Engineer: The target is a Gfo/Idh/MocA family oxidoreductase from a Candidatus Bathyarchaeota archaeon.

Target sequence: MNTYRGVIIGCGPRAHDHAVAYRNCKQAEFVTVADIDEGRARNFSEKYGVRYYLNAEEMVEQEKPDIVTIATKEEPRCQLTIMAARYGVMAIVAEKPMASNISEARRMVKV

Starting nanobody: QVQLQESGGGLVQAGGSLKLSCTASGLTSSNAALGWFRQIARKKREFVASISISDGSTNYLDSVKGRFIISRDDAKNTLYLQMNSLKPEDTAVYYCAAILMDDTGHYYIYLPYWGQGTQVTVSS

Analyst: All structures and outcomes here are computed rather than measured, with each effect reflecting how a structure prediction model rates the interface.

Engineer: Numbering each chain sequentially, what do D55Y and N59Q in the nanobody's CDR2 do, together with Y108Q in CDR3?

Analyst: The variant scores below the starting design, which remains the incumbent. Neither settles into a reliable position on the target, so contacts cannot explain the difference.

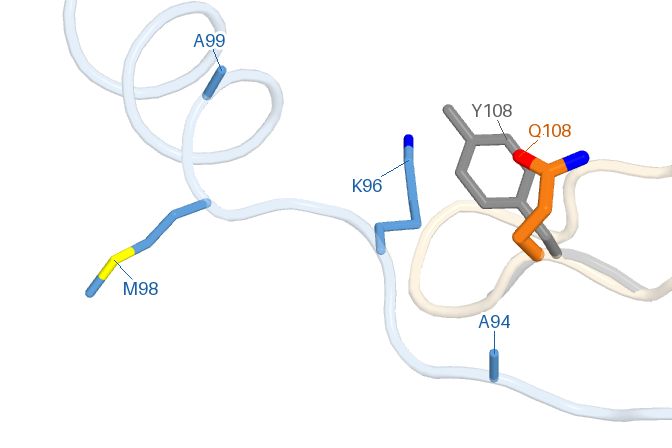
Y108Q near target Ala94, Lys96 and Met98, with the old side chain gray, the new one orange and target residues blue. Throughout, dashed lines are the polar contacts of just the one model drawn; the text counts only contacts that most of the models share.

Engineer: What about S52K in CDR2 with P112F in CDR3?

Analyst: That pair is predicted to improve binding greatly and becomes the incumbent. A defined pose emerges, with binder Phe112 against target Ala85, Met90 and Ile92, its backbone hydrogen-bonded to that of Met90. Phenylalanine offers a broad nonpolar face and the backbone NH that proline lacks. Binder Lys52 finds no lasting partner, so Phe112 is the likelier cause, though the swaps are not separated.

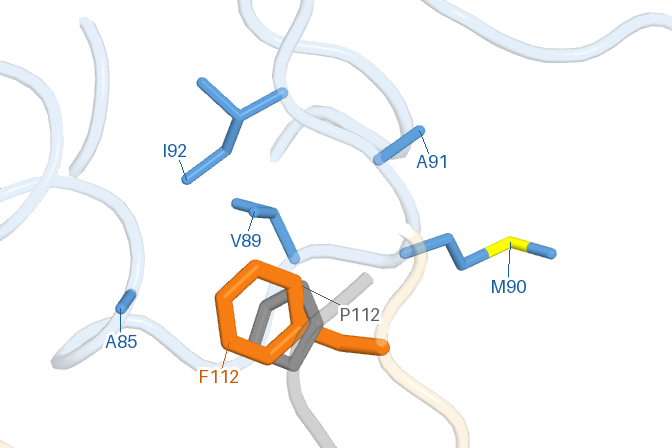
P112F with target Ala85, Met90 and Ile92.

Engineer: Building on that, how do I99V, H106R and Y108V in CDR3 fare?

Analyst: They rank higher, and all are carried forward. Binder His106 only grazed target Glu95 and Lys96, whereas Arg106 forms salt bridges with target Asp17 and Glu95 and a backbone bond with Lys96. Those acids plausibly outweigh repulsion from the target's nearby Arg14. Binder Val108 keeps tyrosine's backbone bond to target Ala94 but gives up Met98. Binder Val99 settles against target Met108 and Val109, where isoleucine only brushed Val111.

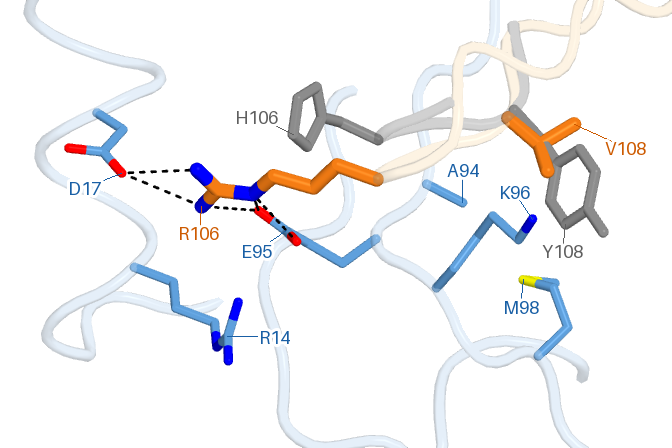
Y108V and H106R with target Arg14, Asp17, Ala94, Glu95 and Lys96.

Engineer: Suppose A33S in CDR1 accompanies the reversions V99I and V108Y.

Analyst: This is predicted to impair binding, so the incumbent stays. Binder Ala33 rested on target Met108 and Val109, but the more polar serine hardly reaches Val109, and binder Ile99 loses both partners. Binder Tyr108 keeps valine's contacts. Despite gains and losses elsewhere, poorer nonpolar packing is a reasonable explanation.

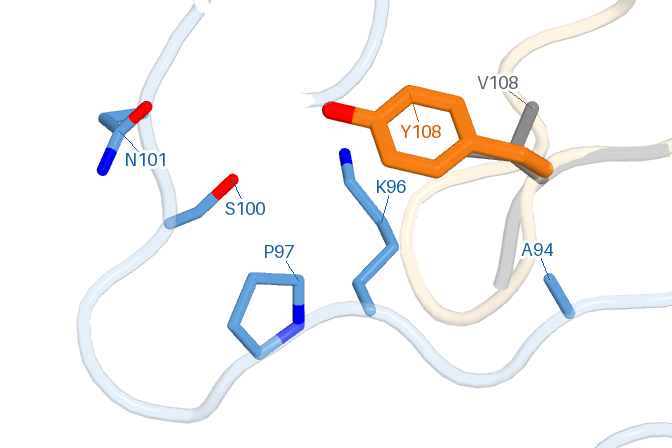
V108Y with target Ala94 and Lys96.

Engineer: And M101E, D102I and Y110L, all in CDR3?

Analyst: These are predicted to boost binding, making this the new incumbent. The contacts don't show why. Binder Glu101 has less contact with target Val109 than methionine had, and position 102 has no consistent partner before or after. Binder Leu110 sheds tyrosine's packing on target Thr81 and Ile92, keeping the backbone bond to Ile92.

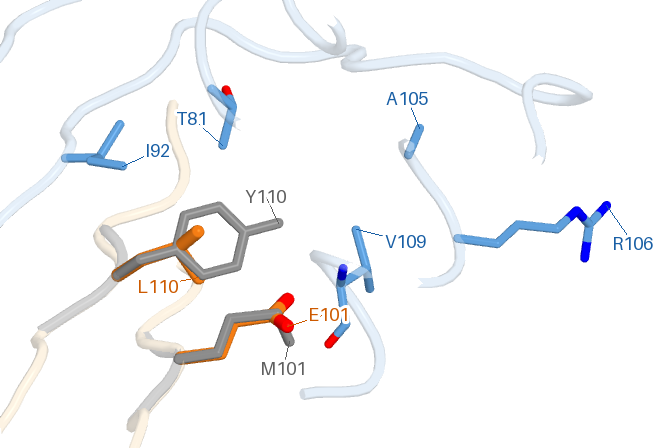
Y110L and M101E with target Thr81, Ile92 and Val109.

Engineer: What happens with R106D, V108Y and F112I?

Analyst: The variant scores far below the incumbent, and its pose moves. Binder Asp106 loses the salt bridges and brings negative charge toward target Asp17 and Glu95. Binder Ile112 still touches target Ala85 but no longer Met90 or Ile92 through packing, while binder Tyr108 trades target Lys96 for Met98. The backbone bonds at all these positions survive, which suggests they are not sufficient alone.

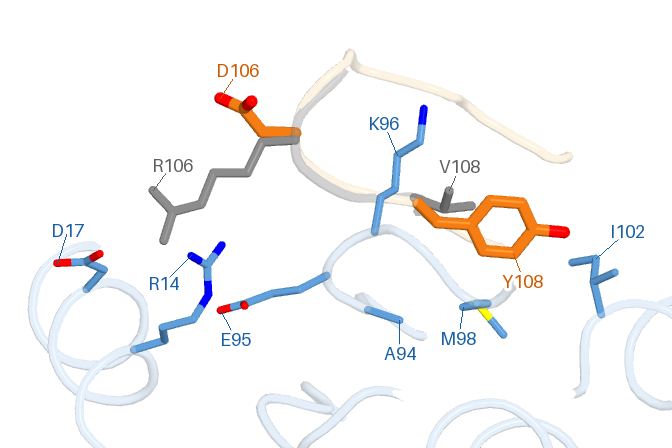
V108Y and R106D with target Asp17, Glu95, Lys96 and Met98.

Engineer: How about S50K in CDR2 with R106W and V108D?

Analyst: That is predicted to be severely damaging, and the nanobody repositions. Binder Trp106 is uncharged and cannot replace the salt bridges. Binder Asp108 stops packing on target Lys96, as does binder Asp103. Binder Ser50 sat against target Val111, whereas the long lysine merely skims the target's own Arg106. Any of these losses could contribute.

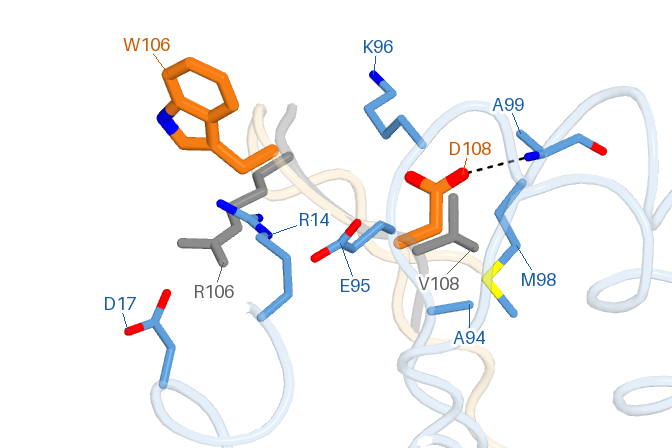
V108D and R106W with target Asp17, Ala94, Glu95 and Lys96.

Engineer: What does R106K do alongside A33M?

Analyst: It ranks lower than the incumbent. Binder Lys106 retains the salt bridge to target Asp17 but not to Glu95, perhaps because arginine's broad guanidinium group spans the acids more easily. Binder Met33 also gives up alanine's packing on target Val111 for glancing contact with Val109 and Lys110, so lysine may not be solely responsible.

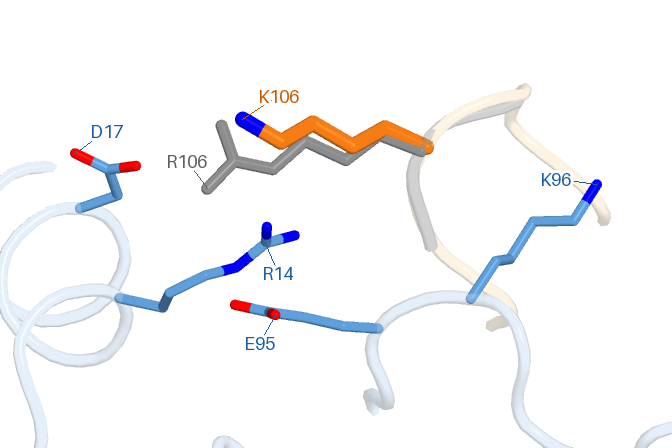
R106K with target Arg14, Asp17 and Glu95.

Engineer: And A33V paired with V108D?

Analyst: The pair is predicted to diminish binding. Binder Val33 loses target Val111, hinting that this spot suits the smaller alanine. Binder Asp108 keeps valine's contacts and adds target Met98, although a carboxylate is a poor match for methionine. The pose also changes, and binder Asp103 no longer packs on target Lys96.

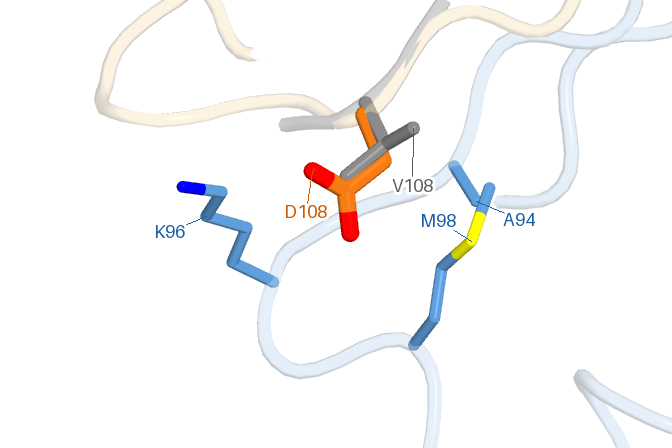
V108D with target Ala94, Lys96 and Met98.

Engineer: Where do E101F, R106H and L110E land?

Analyst: Far below the incumbent. Binder His106, shorter than arginine and mostly neutral, bridges neither target acid. Binder Glu110 keeps the backbone bond to target Ile92 but places a charge beside that nonpolar residue, which may add to the cost. Binder Phe101 just exchanges a faint touch on target Val109 for one on Met108.

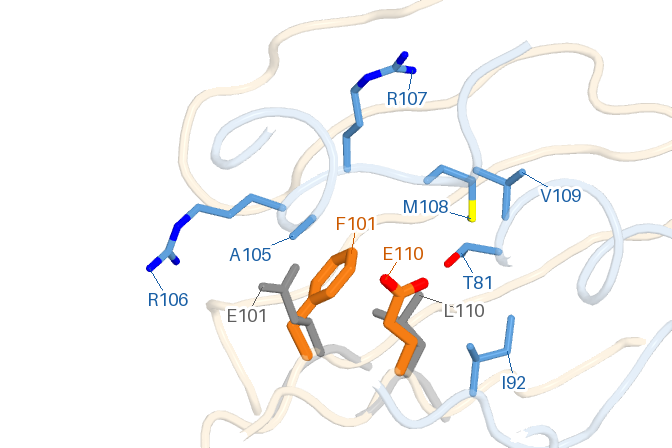
L110E and E101F with target Ile92, Met108 and Val109.

Engineer: What if R106H comes with V108W instead?

Analyst: That variant ranks lower than the incumbent. Binder Trp108 preserves valine's contacts and reaches the target's Arg106 as well. Binder His106 again keeps only its backbone bond to target Lys96, so the added packing apparently fails to make up for the missing salt bridges.

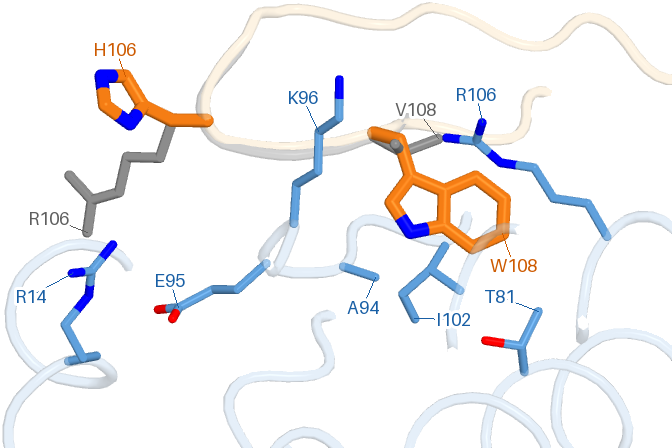
V108W and R106H with target Glu95, Lys96 and Arg106.

Engineer: How does the combination of K52W, V108Y and F112L do?

Analyst: It is predicted to impair binding sharply, which the contacts explain poorly. Binder Leu112 keeps phenylalanine's partners and adds target Ala91. Binder Trp52 lies against target Arg106 and Lys110, where lysine only brushed Lys110, and binder Tyr108 matches valine's contacts. Binder Ile109 does lose target Val93, but touching more residues overall is evidently no guarantee of a better fit.

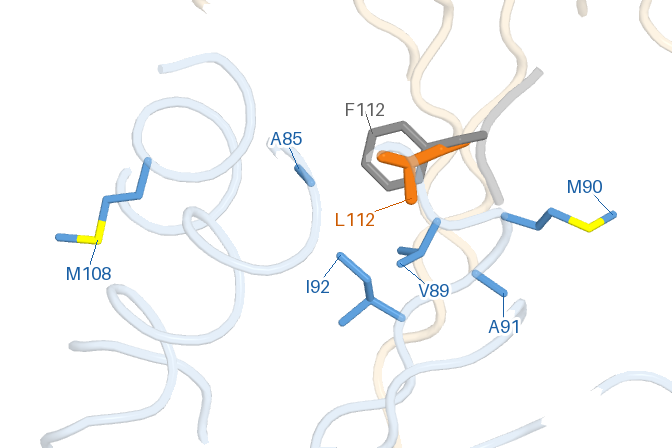
F112L with target Ala85, Met90, Ala91 and Ile92.

Engineer: What about D103W, I109T and L110Q in CDR3?

Analyst: They score far below the incumbent. Binder Trp103 rests on target Lys96 and Pro97 but forfeits aspartate's salt bridge to Lys96. Binder Thr109 still meets target Val93, and binder Gln110 still bonds to the backbone of target Ile92. Both put polar groups beside nonpolar residues, which may compound the loss of the charge pair.

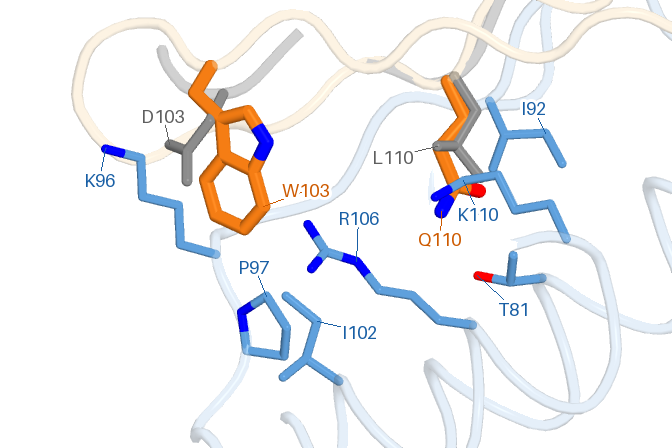
L110Q and D103W with target Ile92, Lys96 and Pro97.

Engineer: Take K52L, R106Y and F112W together.

Analyst: Predicted binding diminishes greatly, and the pose is displaced. Binder Tyr106 forms no salt bridges. Binder Trp112 keeps phenylalanine's contacts and extends to target Met108, while binder Leu52 moves from the edge of target Lys110 onto target Arg106. The lost charge pairing is the clearest suspect, though the larger ring could also disturb the fit.

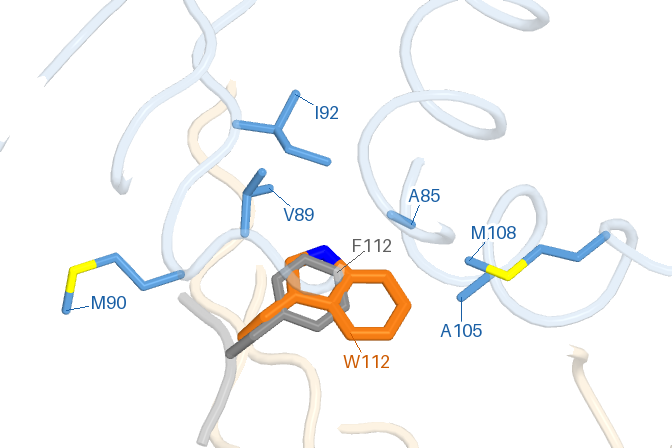
F112W with target Ala85, Met90, Ile92 and Met108.

Engineer: What comes of Y107K, V108A and L110V?

Analyst: This variant ranks far lower. Binder Tyr107 lay across target Val93 and Glu95, and lysine leaves both for target His18. Binder Ala108 no longer packs on target Lys96, while binder Val110 retains its backbone bond. Binder Leu111 picks up target Ala91, but thinner side-chain cover along this stretch probably matters more.

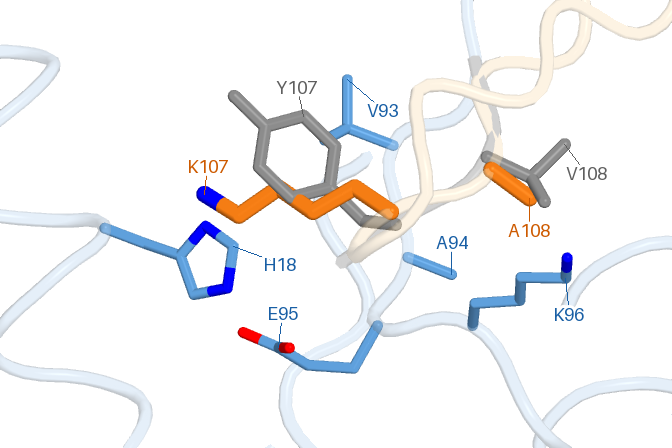
Y107K and V108A with target His18, Val93, Glu95 and Lys96.

Engineer: And E101L, Y107R and L110I?

Analyst: The set is predicted to be damaging. Binder Arg107 gains a salt bridge to target Glu95 and contact with His18 and Ala94, yet loses Val93. Binder Leu101 sits more fully on target Val109, and binder Ile110 keeps the backbone bond. The contacts give no clear answer, although both swaps at 107 remove the ring from target Val93.

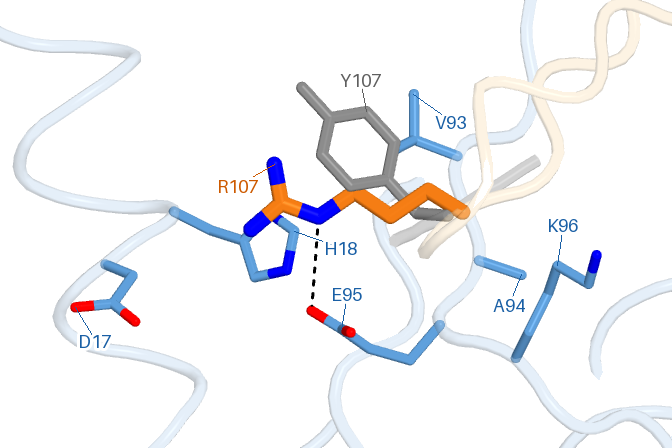
Y107R with target His18, Val93, Ala94 and Glu95.

Engineer: How do N59S, R106H and F112T turn out?

Analyst: They score far below the incumbent, and no dependable pose remains. Binder Asn59 only grazed target Arg107, so it probably matters least. Replacing binder Arg106 and Phe112 together removes both the charge that meets the target's acids and the ring on its nonpolar patch, plausibly unseating the loop.

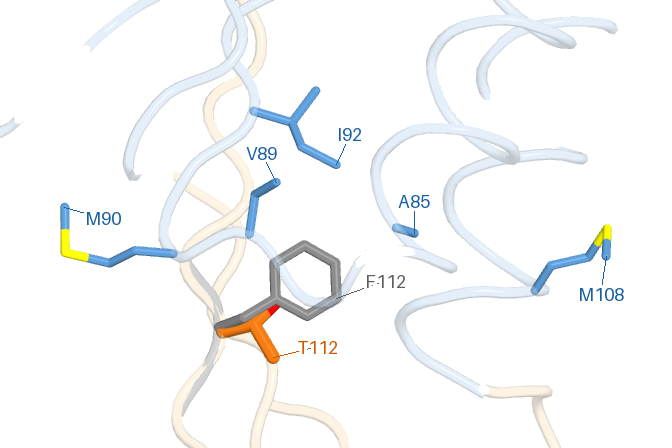
F112T with target Ala85, Met90 and Ile92.

Engineer: What about I102R, V108Y and L110E?

Analyst: These are predicted to impair binding substantially, with a shift in pose. Binder Arg102, like isoleucine, has no regular partner. Binder Tyr108 adds target Pro97, and binder Glu110 adds target Met108. Contacts alone don't explain the drop, but glutamate again sits among nonpolar residues, where shedding its water is likely costly.

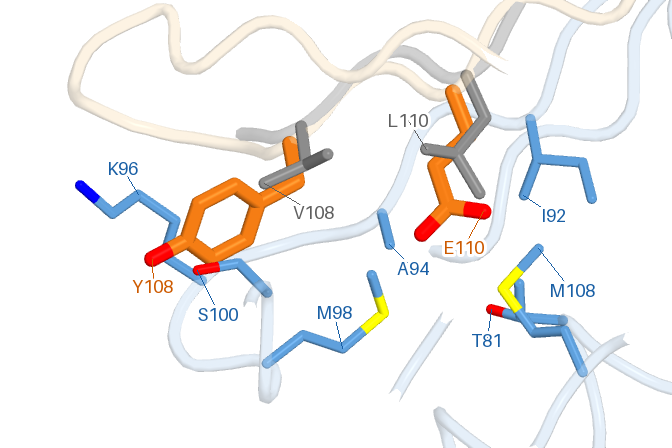
V108Y and L110E with target Ile92, Ala94, Lys96 and Met108.

Engineer: Which design comes out best overall?

Analyst: The incumbent carrying S52K, I99V, M101E, D102I, H106R, Y108V, Y110L and P112F. It ranks far higher than the start and has a confidently predicted interface.

Final sequence: QVQLQESGGGLVQAGGSLKLSCTASGLTSSNAALGWFRQIARKKREFVASIKISDGSTNYLDSVKGRFIISRDDAKNTLYLQMNSLKPEDTAVYYCAAVLEIDTGRYVILLFYWGQGTQVTVSS

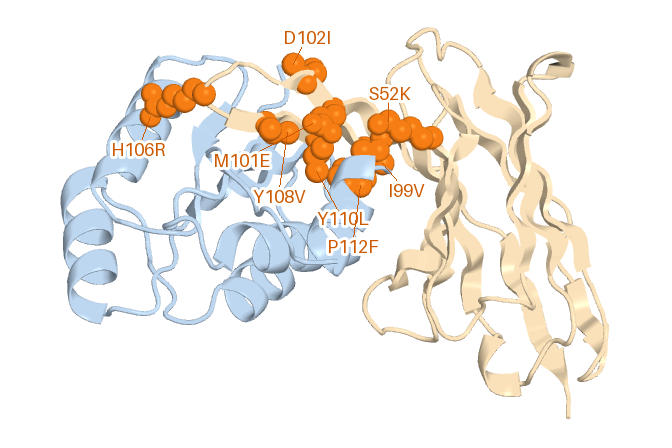
The final complex, with the target pale blue, the binder pale orange and side chains that differ from the start as orange spheres.

Engineer: So what does this target want from a binder?

Analyst: The predictions favor a CDR3 that pairs like an extra strand, with binder residues 106, 108, 110 and 112 bonding to the backbones of target Lys96, Ala94, Ile92 and Met90. Along it, they favor arginine at 106 for target Asp17 and Glu95, aspartate at 103 for target Lys96, and phenylalanine at 112 for target Ala85, Met90 and Ile92. Binder Tyr107 and Ile109 cover target Val93, with compact valine preferred at 108 and leucine at 110.

Around that core, the binder's small Ala33, Ser50 and Val99 meet target Val111. In the binder framework, Lys44 forms a salt bridge with target Glu57, Arg45 hydrogen-bonds to target Arg86, and Trp114 bonds to the backbone of target Gly88 and Val89, though no variant tests these.

The predictions disfavor replacing binder Arg106, Tyr107 or Phe112, putting polar or charged side chains at 108 to 110, and enlarging 33 or 50. Because every variant combines swaps, each single preference remains an inference.